Researcher: The binder covers an exposed strand and the neighbouring loops on the biotin carboxyl carrier protein subunit of acetyl-CoA carboxylase from Chloroflexota.

Target sequence: MRYTYEYNGETYQIDLERNSDGTYSATIGEERYTFAVTTSMNGVQLLRFEDGRQVLAHSARDGEQRFIHISGASYTLTVPDTRRKRRGGGGSAGDLSAQMPGQVMDVLVADGEQVSAGQPLVVLEAMKMEIRVAAPADGVVKQVRVQKGDMVERGQLLVSFEAAGI

Starting minibinder: SRVEELRRRFLREIRRAERNGFDVAIVENEEPPDEAVMQVVLELKKELADKYEVYAYQMGGAYFFEFRRRR

Co-folded model of the target and the binder:
């Protein structure tokens, strides 16, 4: 199967094959990569390569754009055969609210900061667990509404966020 | 029961990751976790503490529970 993406004005062709043992082989130009994949329905993927590297990738989709976050780096890929322009300038703006009561353990971003899909913005502690509240897409933090040490309740807004549009 | 079904689901995903050679299992919950989900996560965190560290993410309205194998 061949896929084509644009990144930084360059076009990349990826030949992807599923091997008989259920692993994948990807060929990009002259480079070949073989890996196993576990895929989440919400864009979280775990890849294991032949050399033993394991990569946790977060991804999101907005029309023809694909937002990929790996090991602190973010990438925006575009599907070039999608001639359709997505309606609207940005994806759904995600206001990030606490989903359960907890305490803010850390705030990792500031007002106006550009962030990548999957990037942790706030760390909460709830029910004896650290919960990383991650950006759903590339975008800009509009306003951080909490500080380290704050107690938060279910539904309390933590960060106002505007997803990057086309 | 719902707790028992959730526990079977979580264990199934952990075992699947182990069979595939991953040292991380990710279990997705598309809704905010309720008491039953959190009960299962906390029970497994305790039961598997010698083998796994457990982390949670909130992303795009979904929750992900990461069971990372200790080195």
């Amino acid at each position: 199967m061949r896929y084509t993406y644009e990144y930084n004005g360059e076009t990349y062709q990826i030949d992807l094959e599923r091997n008989s043992d259920g692993t994948y082989s990807a060929t990009i130009g002259e480079e070949r990569y073989t890996f196993a994949v576990t895929t989440s329905m919400n864009g979280v993927q775990l890849l294991r390569f032949e050399d033993g590297r394991q990569v946790l990738a977060h991804s999101a989709r907005d029309g023809e754009q694909r937002f990929i976050h790996i090991s602190g780096a973010s990438y925006t890929l575009t599907v070039p055969d999608t001639r359709r322009k997505r309606r609207g300038g940005g994806g759904s703006a995600g206001d990030l609210s606490a989903q359960m009561p907890g305490q803010v353990m850390d705030v990792l971003v500031a007002d106006g900061e550009q962030v990548s899909a999957g990037q942790p913005l706030v760390v909460l502690e709830a029910m004896k667990m650290e919960i990383r509240v991650a950006a759903p897409a590339d975008g800009v933090v509009k306003q951080v509404r909490v500080q380290k040490g704050d107690m938060v309740e279910r539904g309390q807004l933590l960060v106002s966020f505007e997803a990057a549009g086309i | 029961s719902r707790v028992e079904e959730l526990r079977r689901r979580f264990l199934r995903e952990i075992r699947r990751a182990e069979r595939n050679g991953f040292d991380v299992a990710i279990v997705e919950n598309e809704e905010p976790p309720d008491e039953a989900v959190m009960q299962v996560v906390l029970e497994l965190k305790k039961e598997l503490a010698d083998k796994y560290e457990v982390y949670a993410y909130q992303m795009g309205g979904a929750y992900f529970f990461e069971f990372r194998r200790r080195r």

How do they meet?

Modeller: All structures and outcomes here are computed, and none comes from a binding measurement. The binder's second strand pairs with the target's backbone at Arg132 and Ala134. Its second helix lies against target Met127 and Met129, and its Tyr63 rests on target Gln99, Met100 and Ile131.

Researcher: What does Glu28Tyr + Met38Asp + Leu42Ala + Tyr63Arg do to complex formation?

Modeller: It is predicted to be disfavoured, and no reliable pose emerges. Binder Glu28 has no stable contact to lose, but the helix residues Met38 and Leu42 both cover target Met129. Shortening them and putting charges at 38 and 63 probably suits this greasy surface poorly.

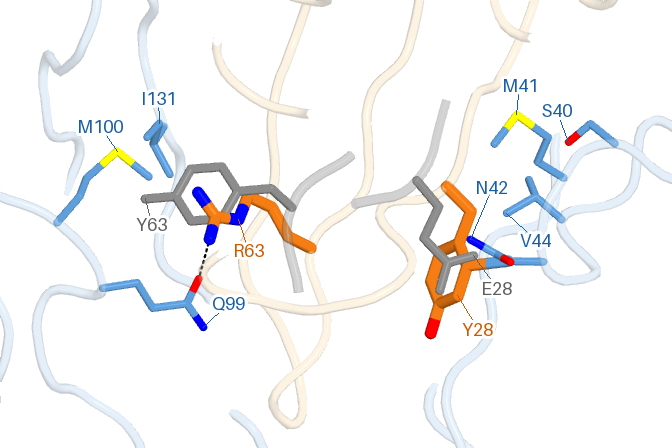
Tyr63Arg and Glu28Tyr with target Asn42, Gln99, Met100 and Ile131; old side chains are gray, new ones orange and target residues blue. These views use one predicted model apiece and draw its polar contacts as dashes; a bond that most other predictions lack is treated as absent in the text.

Researcher: Is Gly21Ala + Asp23Asn + Ala56Asn + Tyr63Lys worth pursuing?

Modeller: No, it is predicted to bind worse, with an uncertain placement. The binder's loop positions 21 and 23 start without lasting contacts, whereas Ala56 and Tyr63 both touch target Ile131. An amide and a charged amine are plausibly poor partners for that hydrocarbon side chain.

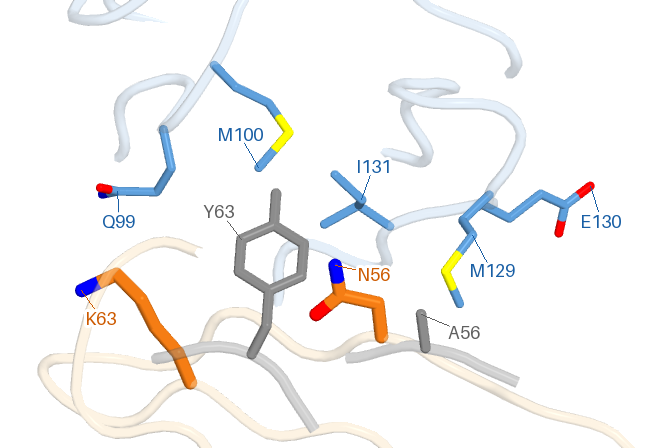
Ala56Asn and Tyr63Lys with target Gln99, Met100 and Ile131.

Researcher: Is Asn20Leu + Tyr55Trp likely to hurt the interaction?

Modeller: No, it is expected to stay about the same. On the binder's second strand, Tyr55 only grazes target Met129 and Arg132, while the broader Trp55 lies against Arg132. Position 20, in the first helix, stays uninvolved. The pose shifts and binder Met59 loses target Pro136, which may offset any gain.

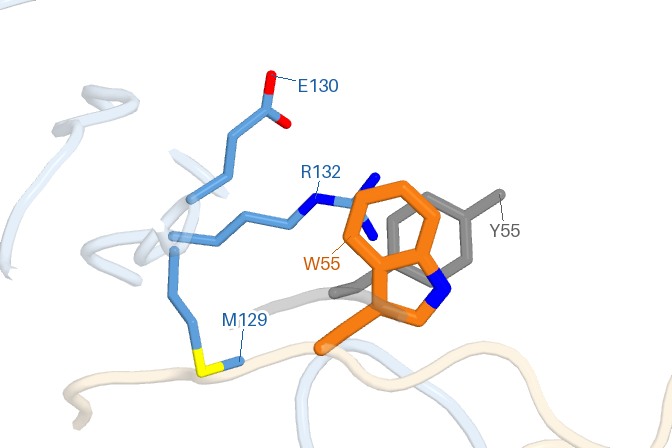
Tyr55Trp with target Met129, Glu130 and Arg132.

Researcher: Would you keep or drop Phe22Asp + Val24Tyr + Gln58Ser + Phe64Tyr?

Modeller: Predicted binding hardly shifts, so the starting design stays. Only binder Gln58 has steady contacts beforehand: it pairs with the target strand, hydrogen-bonds to the backbone of target Ser97 and touches Gln99 and Val133. Serine has less reach, but this variant has no trustworthy pose, so the tie is weak evidence that glutamine is dispensable.

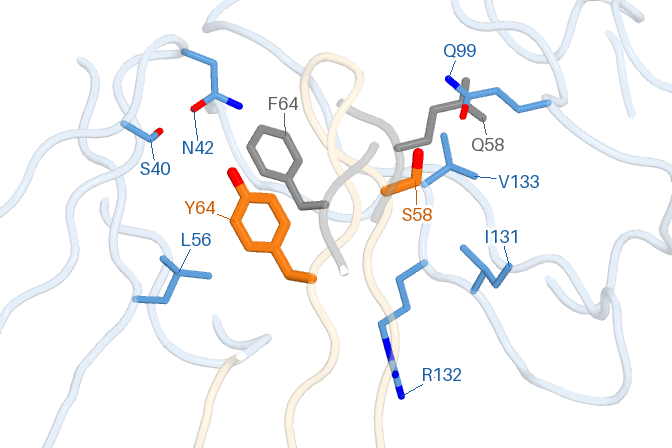
Gln58Ser and Phe64Tyr with target Leu56, Gln99, Arg132 and Val133.

Researcher: How does Ala56Arg + Gln58Val + Ala62Met fare against the running best?

Modeller: It fares worse in the prediction and has no clear pose. Binder Ala62 has no stable contact, but the other mutations fall in the paired strand. Arginine brings bulk and charge beside target Ile131, and valine has no side-chain group to hydrogen-bond with target Ser97. Either could contribute.

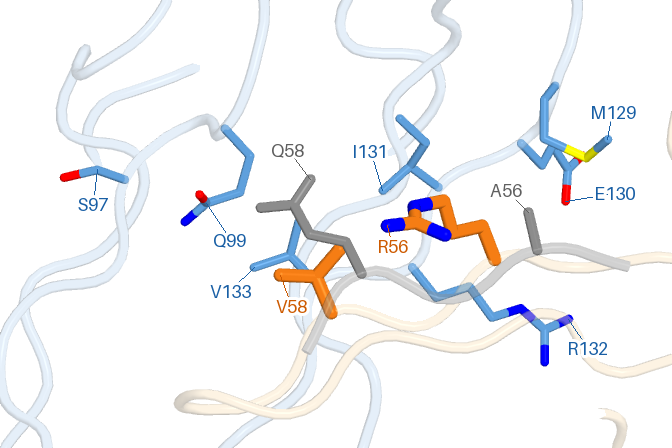
Gln58Val and Ala56Arg with target Ser97, Gln99, Ile131 and Arg132.

Researcher: What is the outlook for complex formation with Tyr57His + Met59Leu + Tyr63His + Phe65Leu?

Modeller: It is predicted to be less favourable, with the binder's position unresolved. Beforehand, binder Tyr57 lies along target Arg132, Met59 reaches target Gly118, Ala134 and Pro136, and Phe65 brushes target Met129. Shrinking the side chains at 57, 63 and 65 together may remove too much covering surface.

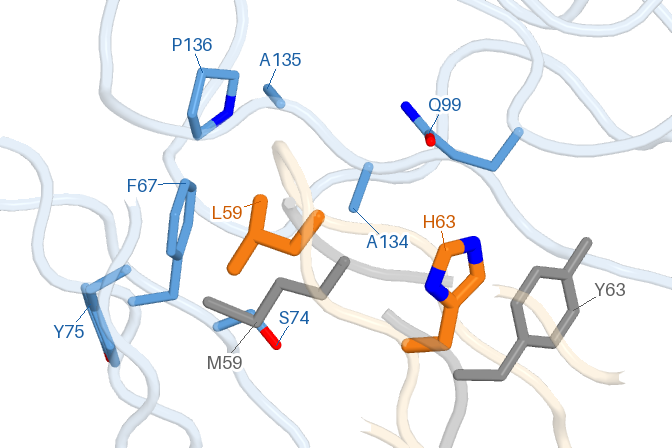
Met59Leu and Tyr63His with target Gln99, Ala134 and Pro136.

Researcher: Does Arg16Asn + Met38Ala + Tyr55Trp + Met59Gln merit pursuing?

Modeller: Yes, it is predicted to bind better and becomes the running best. Binder Ala38 still touches target Met127 and Met129, so a methyl group appears sufficient there. Trp55 meets target Arg132, Gln59 keeps only target Ala134, and position 16 remains uninvolved. In the shifted pose, binder Pro33 gains target Met129. The smaller residue at 38 may let the helix settle differently, but the credit belongs to the set.

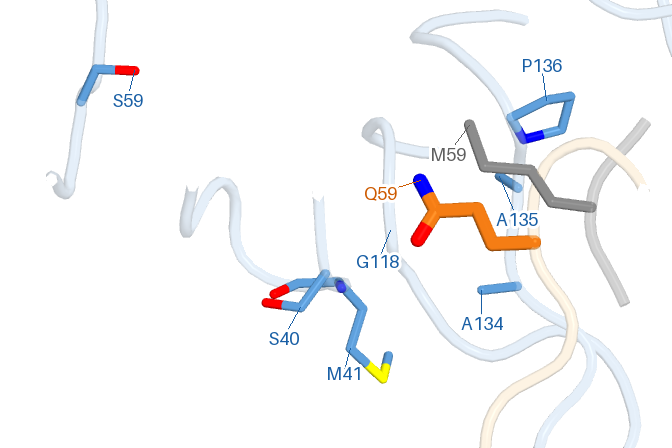
Met59Gln with target Gly118, Ala134 and Pro136.

Researcher: Would Asn20Ser + Gly60Tyr + Phe65Trp harm the interaction?

Modeller: Yes, it is predicted to hurt badly, leaving no dependable pose. Binder Asn20 has no steady contact. Gly60 sits in a turn, skimming target Asp95 and Pro136, and Phe65 now rests on target Met129. Tyrosine may strain that turn, and tryptophan may crowd the methionine.

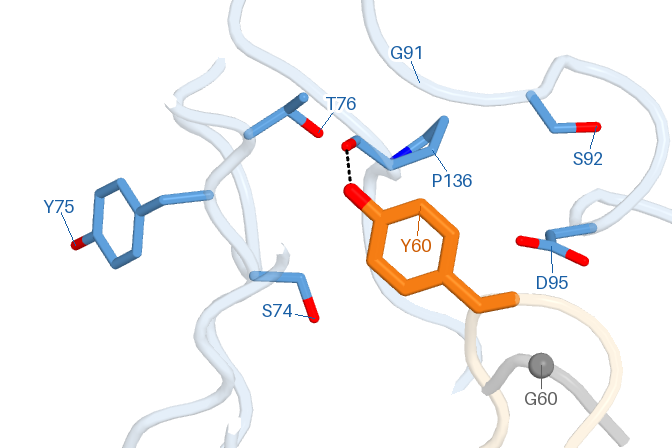
Gly60Tyr with target Ser92, Asp95 and Pro136.

Researcher: Keep or drop Asn20Val + Glu35Ile + Gln59Met + Tyr63Thr?

Modeller: Drop it; predicted binding suffers greatly and the placement is uncertain. Binder Glu35, in the second helix, had touched target Met127, and Gln59 target Ala134. Methionine at 59 merely restores the starting residue, and position 20 had no stable contact. Threonine's inability to span the tyrosine's patch is a plausible cause, though Ile35 could contribute.

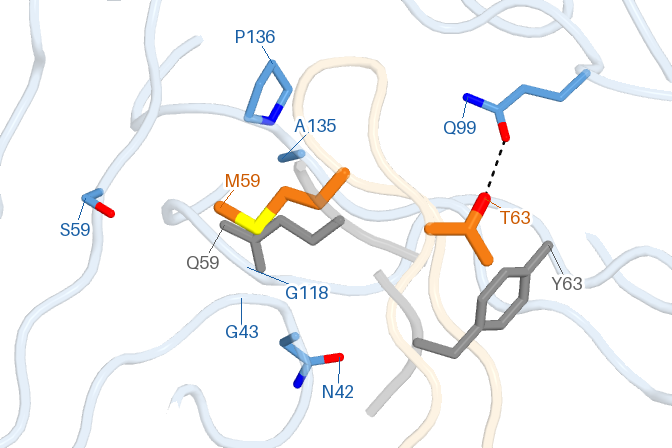
Gln59Met and Tyr63Thr with target Gln99, Gly118 and Pro136.

Researcher: How does Glu13Leu + Val24Asn + Glu28Val + Ala56Pro compare with the running best?

Modeller: About equally in the prediction, so it is not adopted. Binder Pro56 retains target Ile131 and a backbone hydrogen bond with Arg132, presumably through its carbonyl, since proline has no amide hydrogen. As the pose shifts, binder Leu13 and Val28 pick up target Asn42 and Ala60 respectively, while Asn24 stays free. Binder Tyr57 loses a hydrogen bond to target Arg132 and Gln58 loses target Gln99, perhaps cancelling those gains.

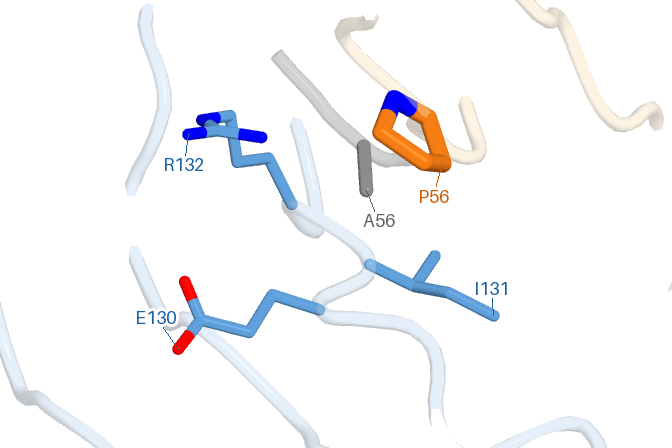
Ala56Pro with target Glu130, Ile131 and Arg132.

Researcher: How does complex formation respond to Phe22Leu + Ala62Leu + Tyr63Phe?

Modeller: It is predicted to be favoured, making this the running best. Binder Phe63 keeps target Gln99, Met100 and Ile131, suggesting the tyrosine hydroxyl is unnecessary. The pose shifts, and previously uninvolved positions join in: loop residue Leu22 meets target Leu46 and Leu56, and strand residue Leu62 meets target Ala60. The added hydrophobic contact may explain the gain.

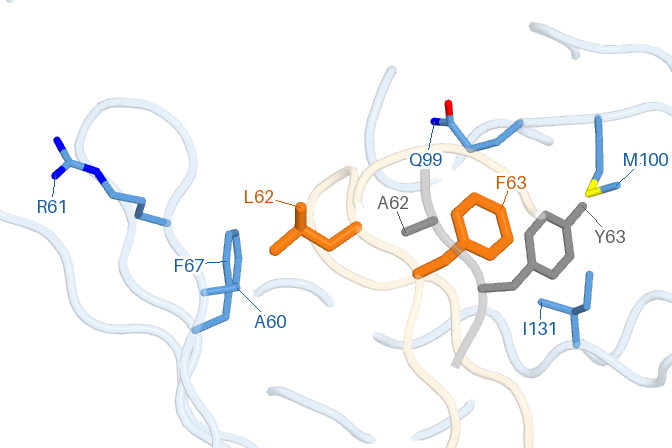
Tyr63Phe and Ala62Leu with target Ala60, Gln99, Met100 and Ile131.

Researcher: Is Ile26Leu + Pro32Ser + Ala38Lys worth taking further?

Modeller: No, it is predicted to bind far worse. Binder Ile26, on the first strand, lies against target His58 and His69, whereas leucine only brushes His58. Loop position 32 remains marginal. Lys38 keeps target Met127 but loses Met129, plausibly because a long charged chain fits poorly there. The shifted binder also loses its Leu22 contact with target Leu46 and its Pro33 contact with Met129. New contacts from binder Gln58 and Phe65 apparently cannot compensate.

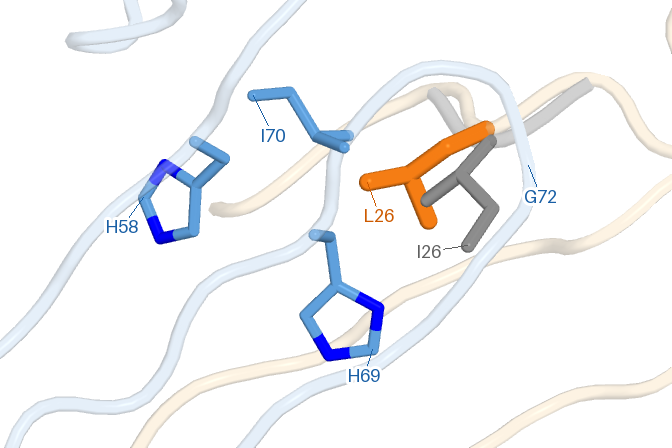
Ile26Leu with target His58 and His69, the old binder laid onto the new pose.

Researcher: Is Ala38Gly + Phe63Ala likely to weaken the interaction?

Modeller: Yes, the predicted loss is large, and no convincing pose remains. The binder gives up the methyl facing target Met127 and Met129 and the ring covering Gln99, Met100 and Ile131. Glycine may also loosen the helix. This round cannot separate those effects.

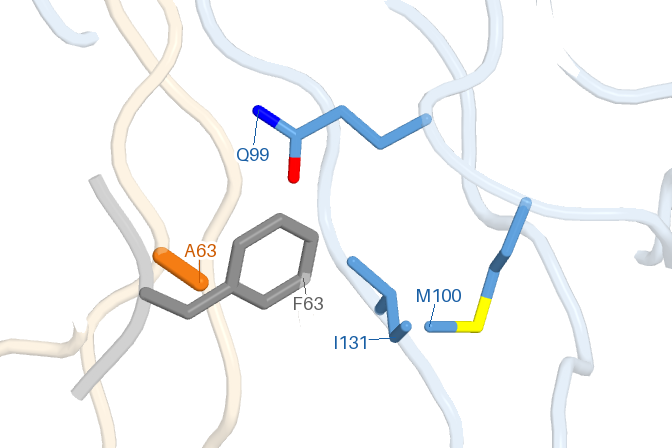
Phe63Ala with target Gln99, Met100 and Ile131.

Researcher: Would you retain Arg9Phe + Trp55Tyr?

Modeller: No, predicted binding suffers. Arg9, in the binder's first helix, hydrogen-bonds to target Asn42, while phenylalanine can only lean against it. Binder Tyr55 still contacts target Arg132, with a smaller ring. The lost hydrogen bond or the reduced ring surface could be responsible.

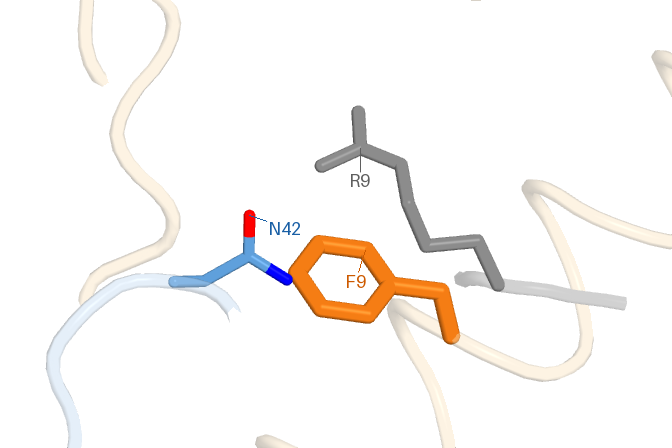
Arg9Phe with target Asn42.

Researcher: How does Leu42Ile + Leu62Gln fare?

Modeller: About equally in the prediction, so the running best stands. Binder Ile42 touches target Lys128 and Met129 just as leucine does. Gln62 gives up target Ala60 and merely grazes Arg61, and binder Leu22 loses target Leu46. That suggests these outlying contacts matter little, which also weakens them as an explanation for the earlier gain.

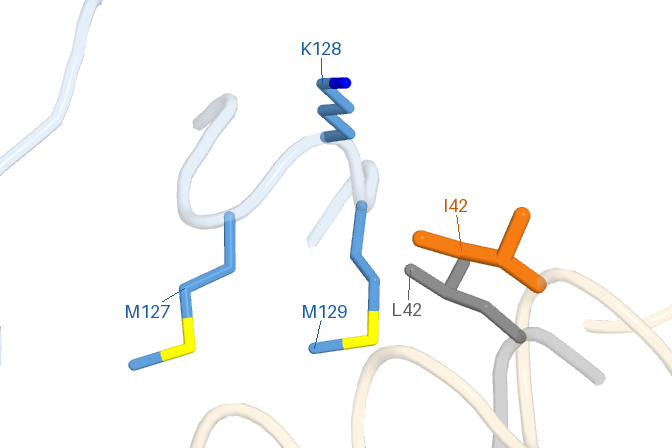
Leu42Ile with target Met127, Lys128 and Met129.

Researcher: What does Glu31Pro + Val41Gly mean for complex formation?

Modeller: It is predicted to be favoured, and this becomes the running best. In the binder's loop, Pro31 brushes target Gln99, where glutamate had no steady contact. In the helix, Gly41 gives up valine's contact with target Met129. The pose shifts: binder Gly61 gains a backbone hydrogen bond to target Asp95, and Phe63 trades target Gln99 and Met100 for Met129, which binder Pro33 leaves. A stiffer loop or extra room might allow this reseating, but the contacts alone don't explain the improvement.

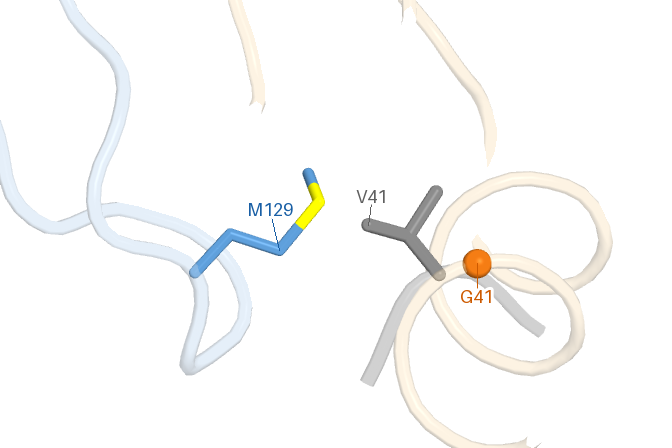
Val41Gly with target Met129.

Researcher: Is Ile26Leu + Phe64Tyr worth pursuing?

Modeller: Not for binding, which is predicted to stay about level. Neither of these binder strand positions has a steady contact in the current pose. Leu26 just skims target Ser40 and Tyr64 stays uninvolved, so little changes at the interface.

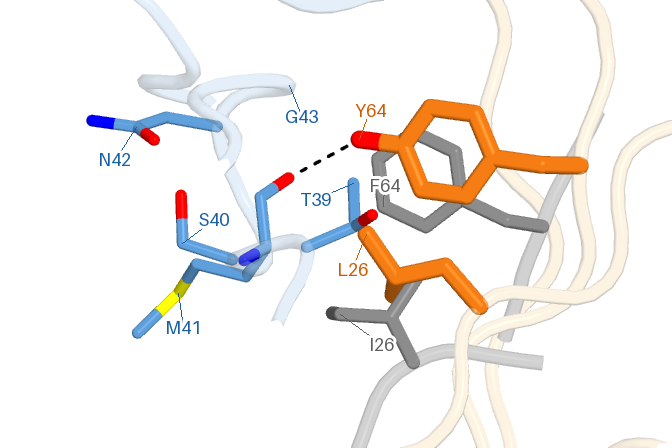
Ile26Leu and Phe64Tyr with target Ser40, Met41 and Asn42.

Researcher: Which design is best overall?

Modeller: The one carrying Arg16Asn + Phe22Leu + Glu31Pro + Met38Ala + Val41Gly + Tyr55Trp + Met59Gln + Ala62Leu + Tyr63Phe. It is predicted to bind far better than the start, with a confidently modelled interface.

Final sequence: SRVEELRRRFLREIRNAERNGLDVAIVENEPPPDEAVAQVGLELKKELADKYEVWAYQQGGLFFFEFRRRR

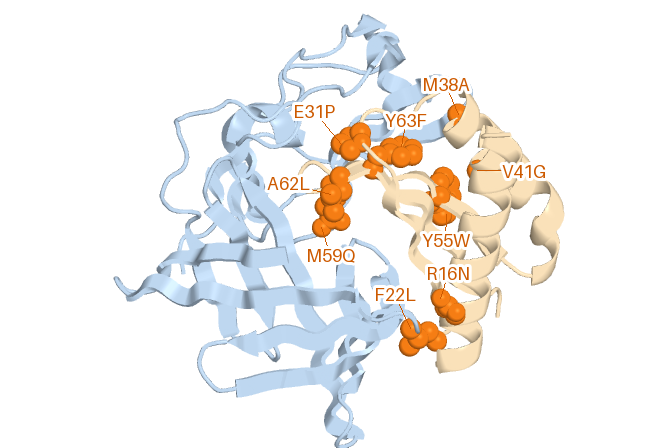
The final complex, with the target pale blue, the binder pale orange and side chains that differ from the start as orange spheres.

Researcher: What does this target want from a binder?

Modeller: The predictions favour a strand paired with target Arg132 and Ala134. It has a compact nonpolar residue at binder position 56 against target Ile131, and aromatic Trp55 and Tyr57 along Arg132. Binder Gln58 reaches the backbone of target Asp95 and Ser97, although its necessity remains uncertain.

Around target Met127, Met129 and Ile131, they favour nonpolar cover: alanine at binder position 38, leucine or isoleucine at 42, and phenylalanine at 63 and 65. Binder Pro32 and Pro33 cover target Gln99 and Met100.

They disfavour variants with charge or glycine at binder position 38, asparagine or arginine at 56, small or polar replacements for the ring at 63, or added bulk at 60 and 65. These mutations all come in combinations, so each preference is an inference, best supported at position 63.